# Reading the interface between a minibinder and a DUF4259 protein

Our starting design is a helical minibinder of 76 residues, modelled with its third helix lying against a DUF4259 domain-containing protein from Corynebacterium.

Target sequence: MGTWNYGPFDNDHALDAVRALADGSFKMDRFRFDCGELPLDSAQAEVVVALVAVMNGHLPSDEFEEALAFEFSFHDRIWLRRQVRALLTSRDSDLYEQWQEAGELDQWLAATRYATGVSRRARRRTAKATRKRARG

Starting binder: SEEARRYYRRRREELYRELRANGVSAATVAHMRAQADELGDDLDDGRDFVQMFEFYVRNPEKAAPIFRSVFGPAPR

A model of the two together, with the target as the first chain:
Amino acid sequence: MGTWNYGPFDNDHALDAVRALADGSFKMDRFRFDCGELPLDSAQAEVVVALVAVMNGHLPSDEFEEALAFEFSFHDRIWLRRQVRALLTSRDSDLYEQWQEAGELDQWLAATRYATGVSRRARRRTAKATRKRARG
Amino acid sequence: SEEARRYYRRRREELYRELRANGVSAATVAHMRAQADELGDDLDDGRDFVQMFEFYVRNPEKAAPIFRSVFGPAPR
């Protein structure tokens, strides 16, 4: 019911977010406001990873193809990439600690970097990995 | 891409002057500069900062409240 694997869409929060992107109902301003300035909780972090994965052309399945049409503003793109960078360093996320405790941290980090195209530092060259199926 | 990064930095300096001319406070522009200096050397973020500041030049009354909502209050 909650989380069943370490992929960007392997949890209910991610799927709910992608569904909202696909039907145009996702409220990005509301989501960002609710996150505030505090470190993201695990649900918020799962949503952030899913949003950036979609922003980079990844989908849970072709059923969600309309999610690729969602328009992220320049404010949102900067904010979202910043959140993923923070998430990957453990300083700002309970989700990082949860995967570490589960013994699957390396798998989660690799999957997250691949799907989001975001490295721990802005200058890593990982962005191309998201293109394999998203256009299809 | 070093050329692109240099272009975005130069463009941002032009935009700070335009923001001031359009009534955005010195404190707000200083905050914008600090965030863009920290984050904007990534090419995707650099492009997005330029687009964002261009939007604020056209909509100066929105600059401080929206920027603060995304990046938090100005340090110091």

Every structure and binding verdict here comes from computation, with nothing measured.

The binder's Phe49, Met52, Phe55 and Phe71 gather around the target's Phe74 and Ile78. Beside this hydrophobic patch, the binder's Asp42, Asp45 and Asp48 form salt bridges along a row of target arginines: Arg77, Arg81 and Arg85. Each variant mutates the best binder so far, called the parent.

## Phe49Tyr and Gly72Leu

Compared with the parent, does the Phe49Tyr and Gly72Leu variant bind better?

Prediction: No, binding declines sharply.

The parent's Phe49 rests against target Ile78, while loop residue Gly72 has no lasting contact. The variant cannot be placed reliably. A buried hydroxyl or a less flexible loop could be responsible.

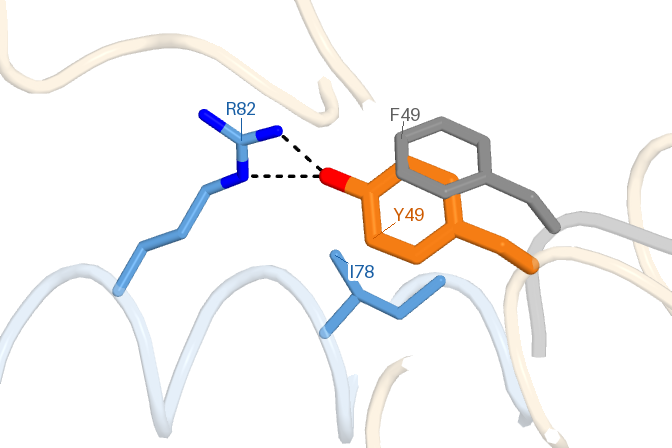
Phe49Tyr near target Ile78 and Arg82, with the old side chain gray, the new one orange and target residues blue. Only one of the repeated predictions is pictured each time, with dashes for its possible hydrogen bonds; a bond that most other predictions lack is treated as absent in the text.

## Asp45Pro and Asp48Glu

What do Asp45Pro and Asp48Glu do to affinity?

Prediction: They lower it greatly.

In the parent's third helix, Asp45 pairs with target Arg81 and Arg85, and Asp48 with target Arg77 and Arg81. No dependable pose emerges for the variant. Proline removes a charge and tends to disrupt helices, while glutamate holds its charge farther out; either might spoil the pairing.

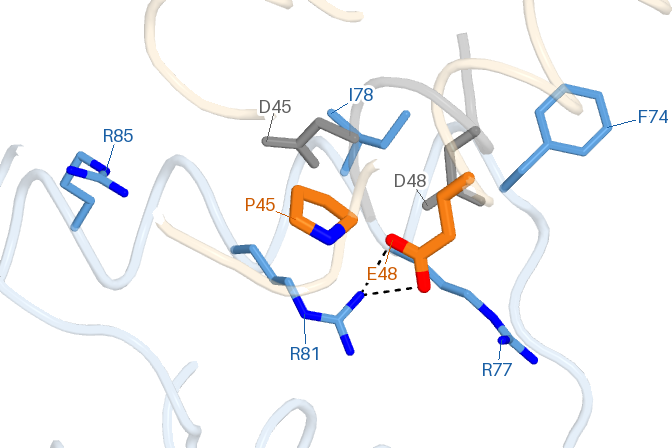
Asp45Pro and Asp48Glu with target Phe74, Arg77, Ile78, Arg81 and Arg85.

## Tyr56Phe and Ser69Asn

Tyr56Phe with Ser69Asn: good idea or bad idea for binding?

Prediction: Bad idea; binding drops.

The binder's Tyr56 leans on target His75 and hydrogen-bonds to it, whereas Phe56, lacking the hydroxyl, keeps no steady contact. Asn69 hydrogen-bonds to target Arg32, which serine only grazed. The binder shifts, however, losing packing elsewhere on target Arg32, Phe74 and His75, and the losses seem to outweigh the gains.

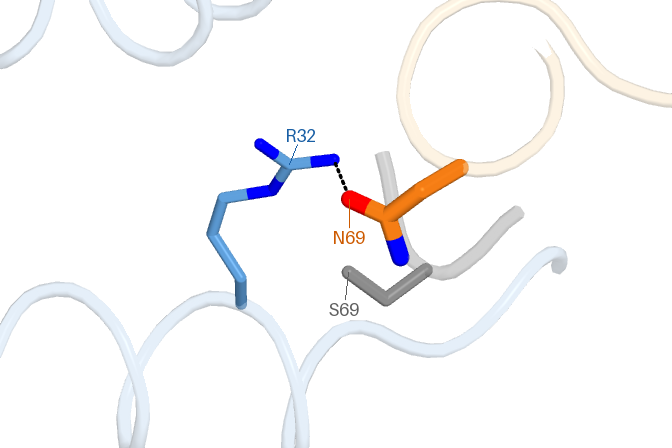
Ser69Asn beside target Arg32.

## Val70Asp

Suppose Val70Asp were present. Would this be a poorer binder?

Prediction: Yes, a much poorer one.

Val70, in the binder's fourth helix, nestles against target Arg32, His75 and Trp79. With aspartate, the binding arrangement becomes uncertain. Despite the nearby arginine, a carboxylate probably pays too much for shedding water against these rings.

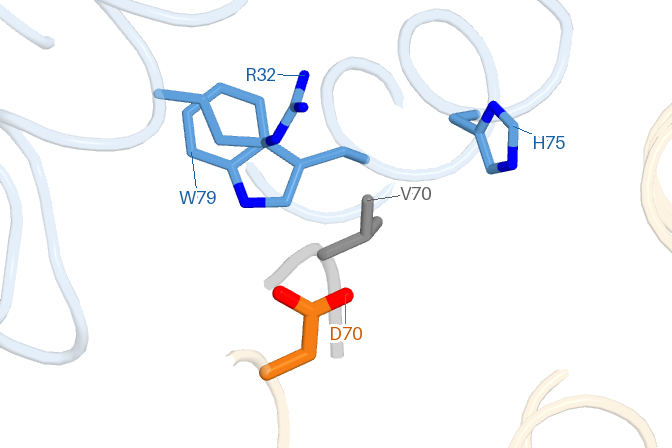
Val70Asp laid onto the parent's pose, with target Arg32, His75 and Trp79.

## Asp48Gln and Phe71Tyr

Up, down or flat: where does binding go after Asp48Gln and Phe71Tyr?

Prediction: Far down.

Neutral glutamine cannot reproduce the salt bridges from binder Asp48 to target Arg77 and Arg81. Tyrosine adds a polar group where binder Phe71 meets target Ile78. Either could explain why the variant finds no convincing pose.

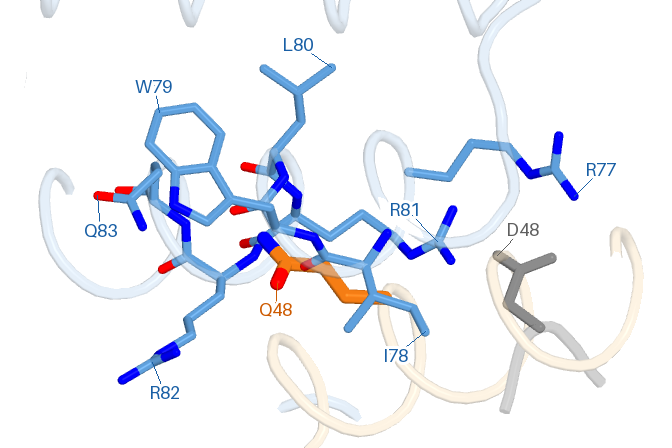
Asp48Gln laid onto the parent's pose, with target residues Arg77 through Gln83.

## Leu39Glu and Phe55Tyr

A basic question: what do Leu39Glu and Phe55Tyr do to affinity?

Prediction: They raise it.

Leu39, in the binder's second helix, lies against target Arg82; glutamate instead forms salt bridges with target Arg82 and Arg85. Tyr55 keeps phenylalanine's contact with target Phe74. Charge pairing is a tempting explanation, but the mutations arrive together, so neither can claim the gain. Both pass into the new parent.

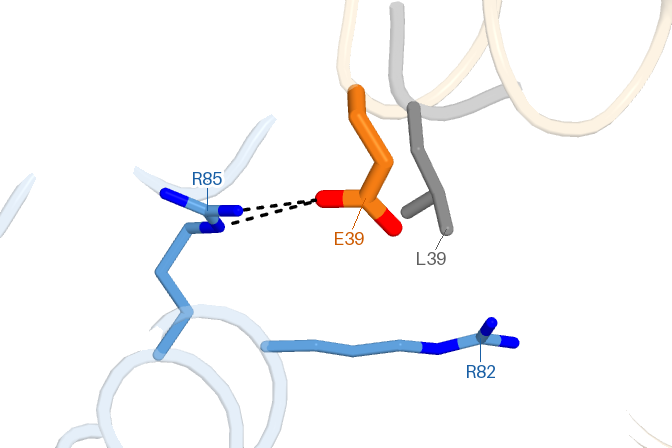
Leu39Glu with target Arg82 and Arg85.

## Asp41Trp and Val70Trp

Against this new parent, do Asp41Trp and Val70Trp improve binding?

Prediction: No, binding declines steeply.

The parent's Asp41 sits in a loop with no regular target partner, while Val70 touches target His75 and Trp79. The variant has no trustworthy placement. Tryptophan's fused rings may fit poorly at position 70, though the loop mutation could also matter.

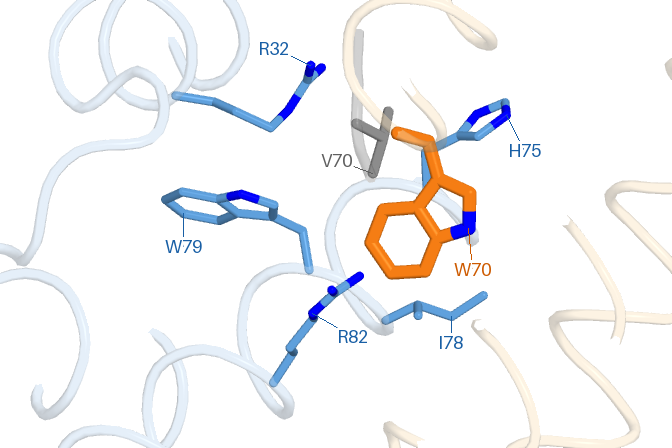
Val70Trp laid onto the parent's pose, with target Arg32, His75, Ile78, Trp79 and Arg82.

## Glu38Asp and Phe71Leu

What happens to affinity with Glu38Asp and Phe71Leu?

Prediction: It falls a long way.

The parent's Glu38, in the second helix, makes no persistent contact, but Phe71 lies against target Ile78 and Arg82. Leucine may fill that space less well than a ring. With paired mutations and an unresolved pose, this remains a guess.

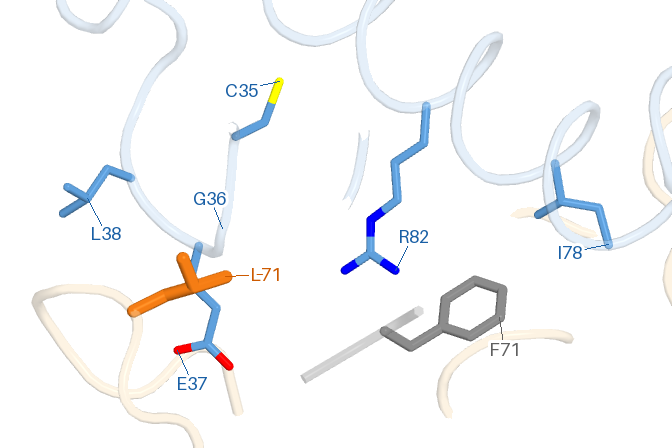
Phe71Leu laid onto the parent's pose, with target residues including Ile78 and Arg82.

## Phe49Ile

Is Phe49Ile a good or a bad idea for binding?

Prediction: A bad one here; binding drops.

Isoleucine only brushes target Ile78, where phenylalanine sat snugly. The binder also loses Asp42's salt bridge to target Arg85 and Gln51's hydrogen bond to target Arg77. In this parent, the smaller side chain seems to leave the patch underfilled.

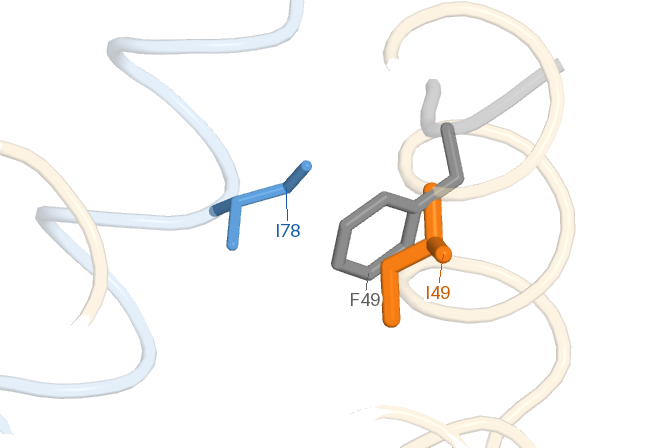
Phe49Ile beside target Ile78.

## Ala27Glu and Val57Ala

Suppose we introduce Ala27Glu and Val57Ala. Is the binder poorer?

Prediction: Yes, far poorer.

These positions, in the binder's second and third helices, have no steady hold on the target before or after, so contacts do not explain the result. An effect on the binder's own fold is possible.

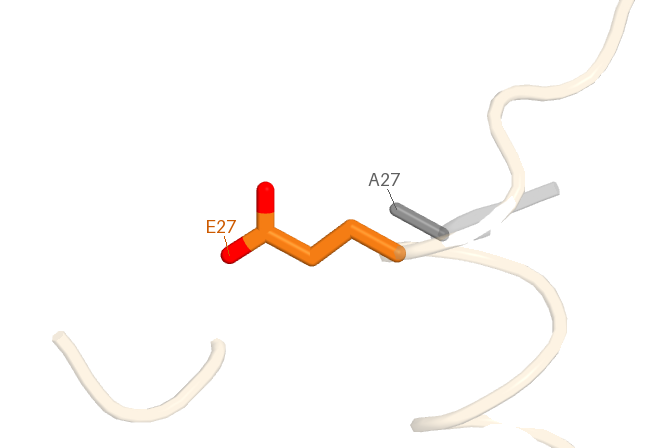
Ala27Glu, with no target residue close enough to draw.

## Phe49Arg and Gln51Val

After Phe49Arg and Gln51Val, is binding up, down or flat?

Prediction: Down, by a lot.

The parent's Phe49 meets target Ile78, and Gln51 engages target Phe74 and Arg77. The variant sits differently, with Arg49 against target Tyr114 and Val51 against target Ala110. A positive charge plausibly suits the original, arginine-rich site poorly, and valine cannot supply glutamine's hydrogen bond.

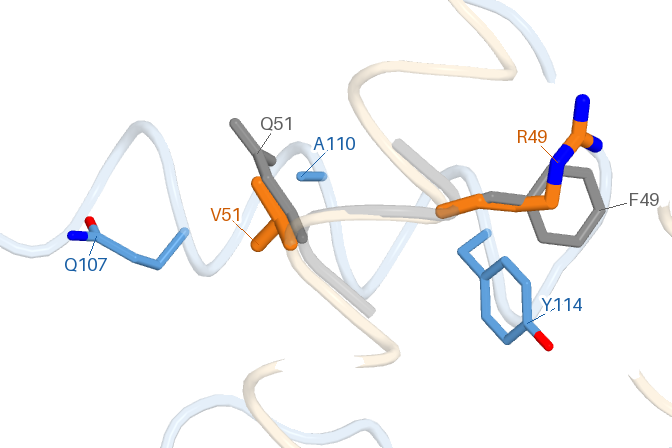
Phe49Arg and Gln51Val with target Gln107, Ala110 and Tyr114, the parent laid onto the new pose.

## Val70Tyr

Put simply, what does Val70Tyr do to affinity?

Prediction: It raises it.

Tyrosine preserves valine's packing against target His75 and Trp79, reaches target Arg32, and hydrogen-bonds to target Asp76. A ring tipped with a hydroxyl appears well matched to an aromatic surface with a polar edge. This single mutation earns the credit and joins the parent.

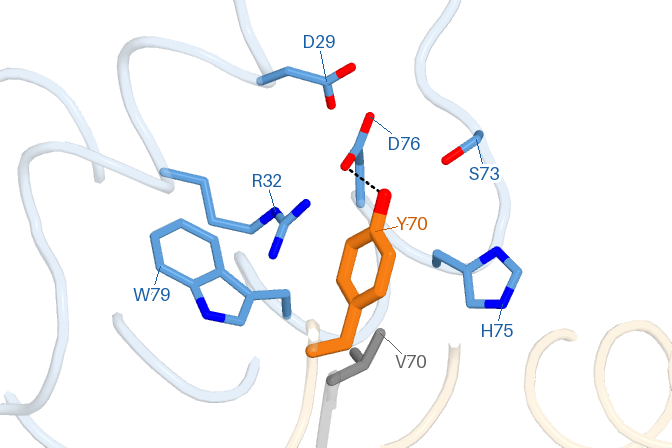
Val70Tyr with target residues including Arg32, His75, Asp76 and Trp79.

## Asp42Arg and Ser69Met

Does the variant with Asp42Arg and Ser69Met bind better than its parent?

Prediction: No, binding declines severely.

In the binder's loop, Arg42 puts a like charge beside target Arg85, replacing a salt bridge. Met69 loses serine's backbone hydrogen bond with target Arg32. The binder shifts, and Arg42's new hydrogen bonds to target Ser119 and Arg121 apparently cannot compensate.

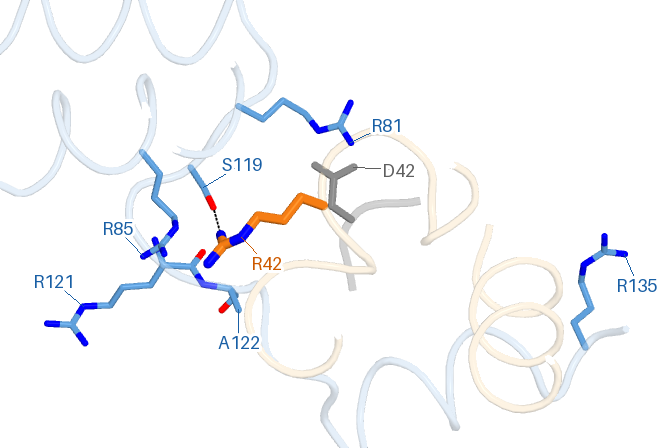
Asp42Arg with target residues including Arg85, Ser119, Arg121 and Ala122.

## Gln35Phe and Phe49Ile

What do Gln35Phe and Phe49Ile together do to affinity?

Prediction: They raise it.

In the binder's second helix, Phe35 trades glutamine's hydrogen bond to target Arg82 for packing against target Ile78 and Arg82. Ile49 now sits against Ile78 too. Since Phe49Ile alone hurt an earlier parent, the new ring may supply bulk that isoleucine lacks, although Gln35Phe is untested alone. Both mutations carry forward.

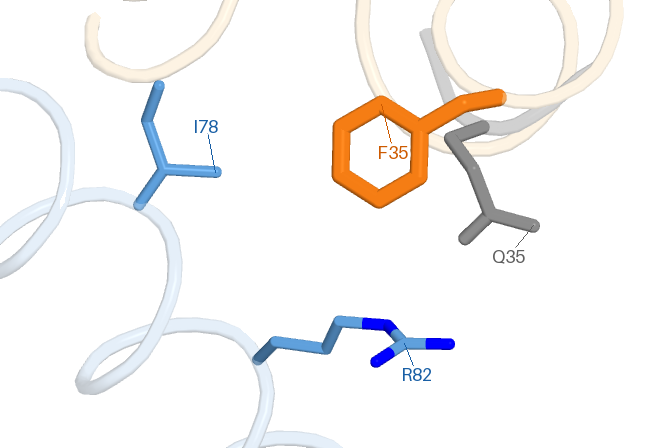
Gln35Phe with target Ile78 and Arg82.

## Phe35Ile and Tyr70Val

How about Phe35Ile with Tyr70Val: good or bad for binding?

Prediction: Bad; binding drops.

Ile35 loses the ring's hold on target Ile78 and Arg82. Val70 still meets target His75 and Trp79 but gives up Arg32 and Asp76. The binder shifts, and its Ile49 loses contact with target Ile78. Both smaller side chains may contribute.

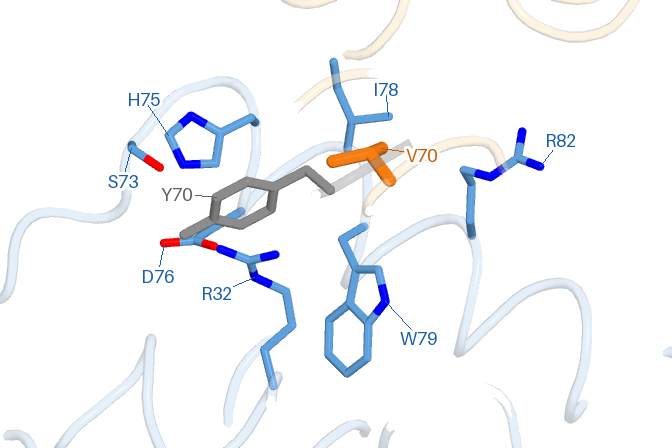
Tyr70Val with target residues including Arg32, His75, Asp76 and Trp79.

## Glu39Leu

Suppose Glu39Leu restores the original leucine. Is the binder poorer?

Prediction: No, about as good as before.

The parent's Glu39 forms salt bridges with target Arg82, Arg85 and Arg121, which leucine merely skims. Those bridges apparently add little here, perhaps because pairing charges means stripping away water. This also cautions against crediting Glu39 for the earlier gain. The parent keeps its glutamate.

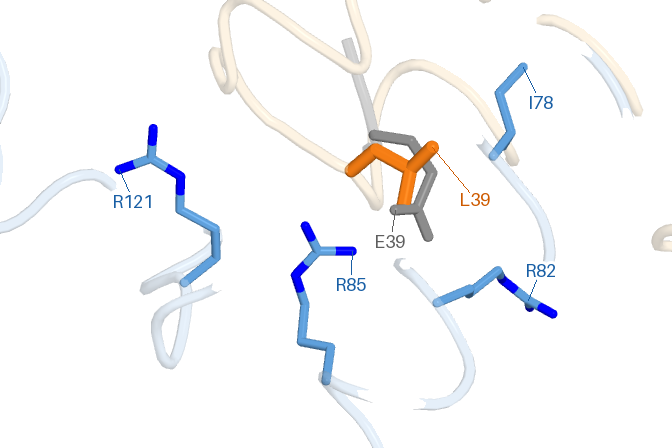
Glu39Leu with target Ile78, Arg82, Arg85 and Arg121.

## Asp48Ile and Tyr70Leu

Up, down or flat with Asp48Ile and Tyr70Leu?

Prediction: Binding goes sharply down.

Isoleucine cannot replace binder Asp48's salt bridges to target Arg77 and Arg81, nor leucine Tyr70's hydrogen bond to target Asp76. No clear pose results, and either loss could be responsible.

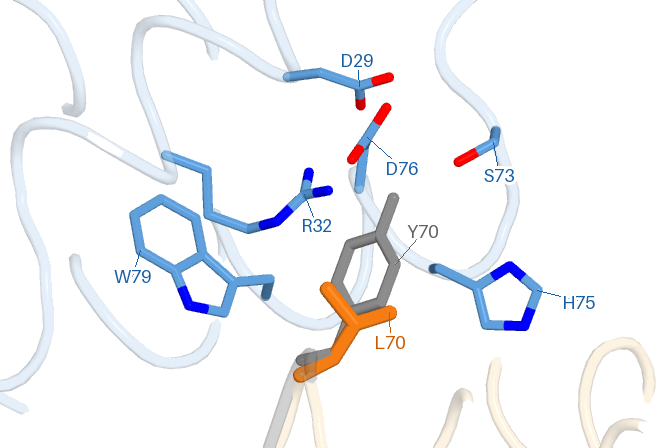
Tyr70Leu with target residues including Arg32, His75, Asp76 and Trp79.

## What does this target want?

The best design is the Gln35Phe and Phe49Ile variant, which also inherits Leu39Glu, Phe55Tyr and Val70Tyr. It is predicted to bind far better than the starting design, with a confidently modelled interface.

Final binder: SEEARRYYRRRREELYRELRANGVSAATVAHMRAFADEEGDDLDDGRDIVQMFEYYVRNPEKAAPIFRSYFGPAPR

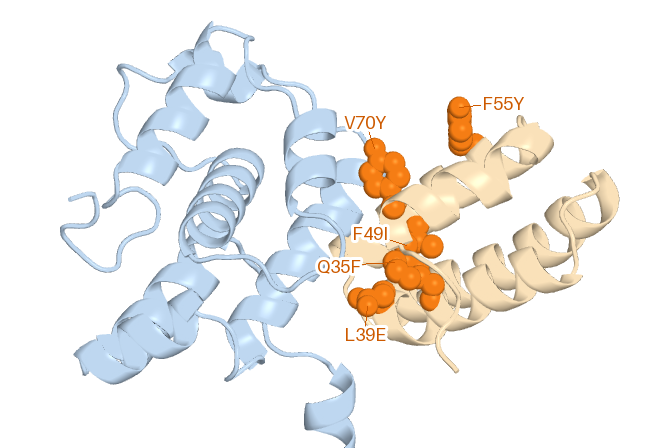
The final complex, with the target pale blue, the binder pale orange and side chains that differ from the start as orange spheres.

The predictions favor hydrophobic cover for target Phe74 and Ile78, supplied by the binder's Phe35, Ile49, Met52, Tyr55 and Phe71. Isoleucine at 49 fares well only in a design that also has Phe35. The clearest single preference is tyrosine at binder position 70, lying against target His75 and Trp79 and hydrogen-bonding to Asp76. Binder Tyr56 similarly offers a ring and a hydroxyl to target His75.

They also favor keeping binder Asp45 and Asp48 opposite target Arg77, Arg81 and Arg85, though that evidence comes from paired mutations. Binder position 39 accepts glutamate or leucine about equally.

They disfavor aspartate at binder position 70 and, less certainly, tryptophan there, arginine at 42 or 49, proline at 45, and tyrosine or leucine at 71. Overall, they point to a well-filled hydrophobic center, bordered by acidic side chains facing the target's arginines.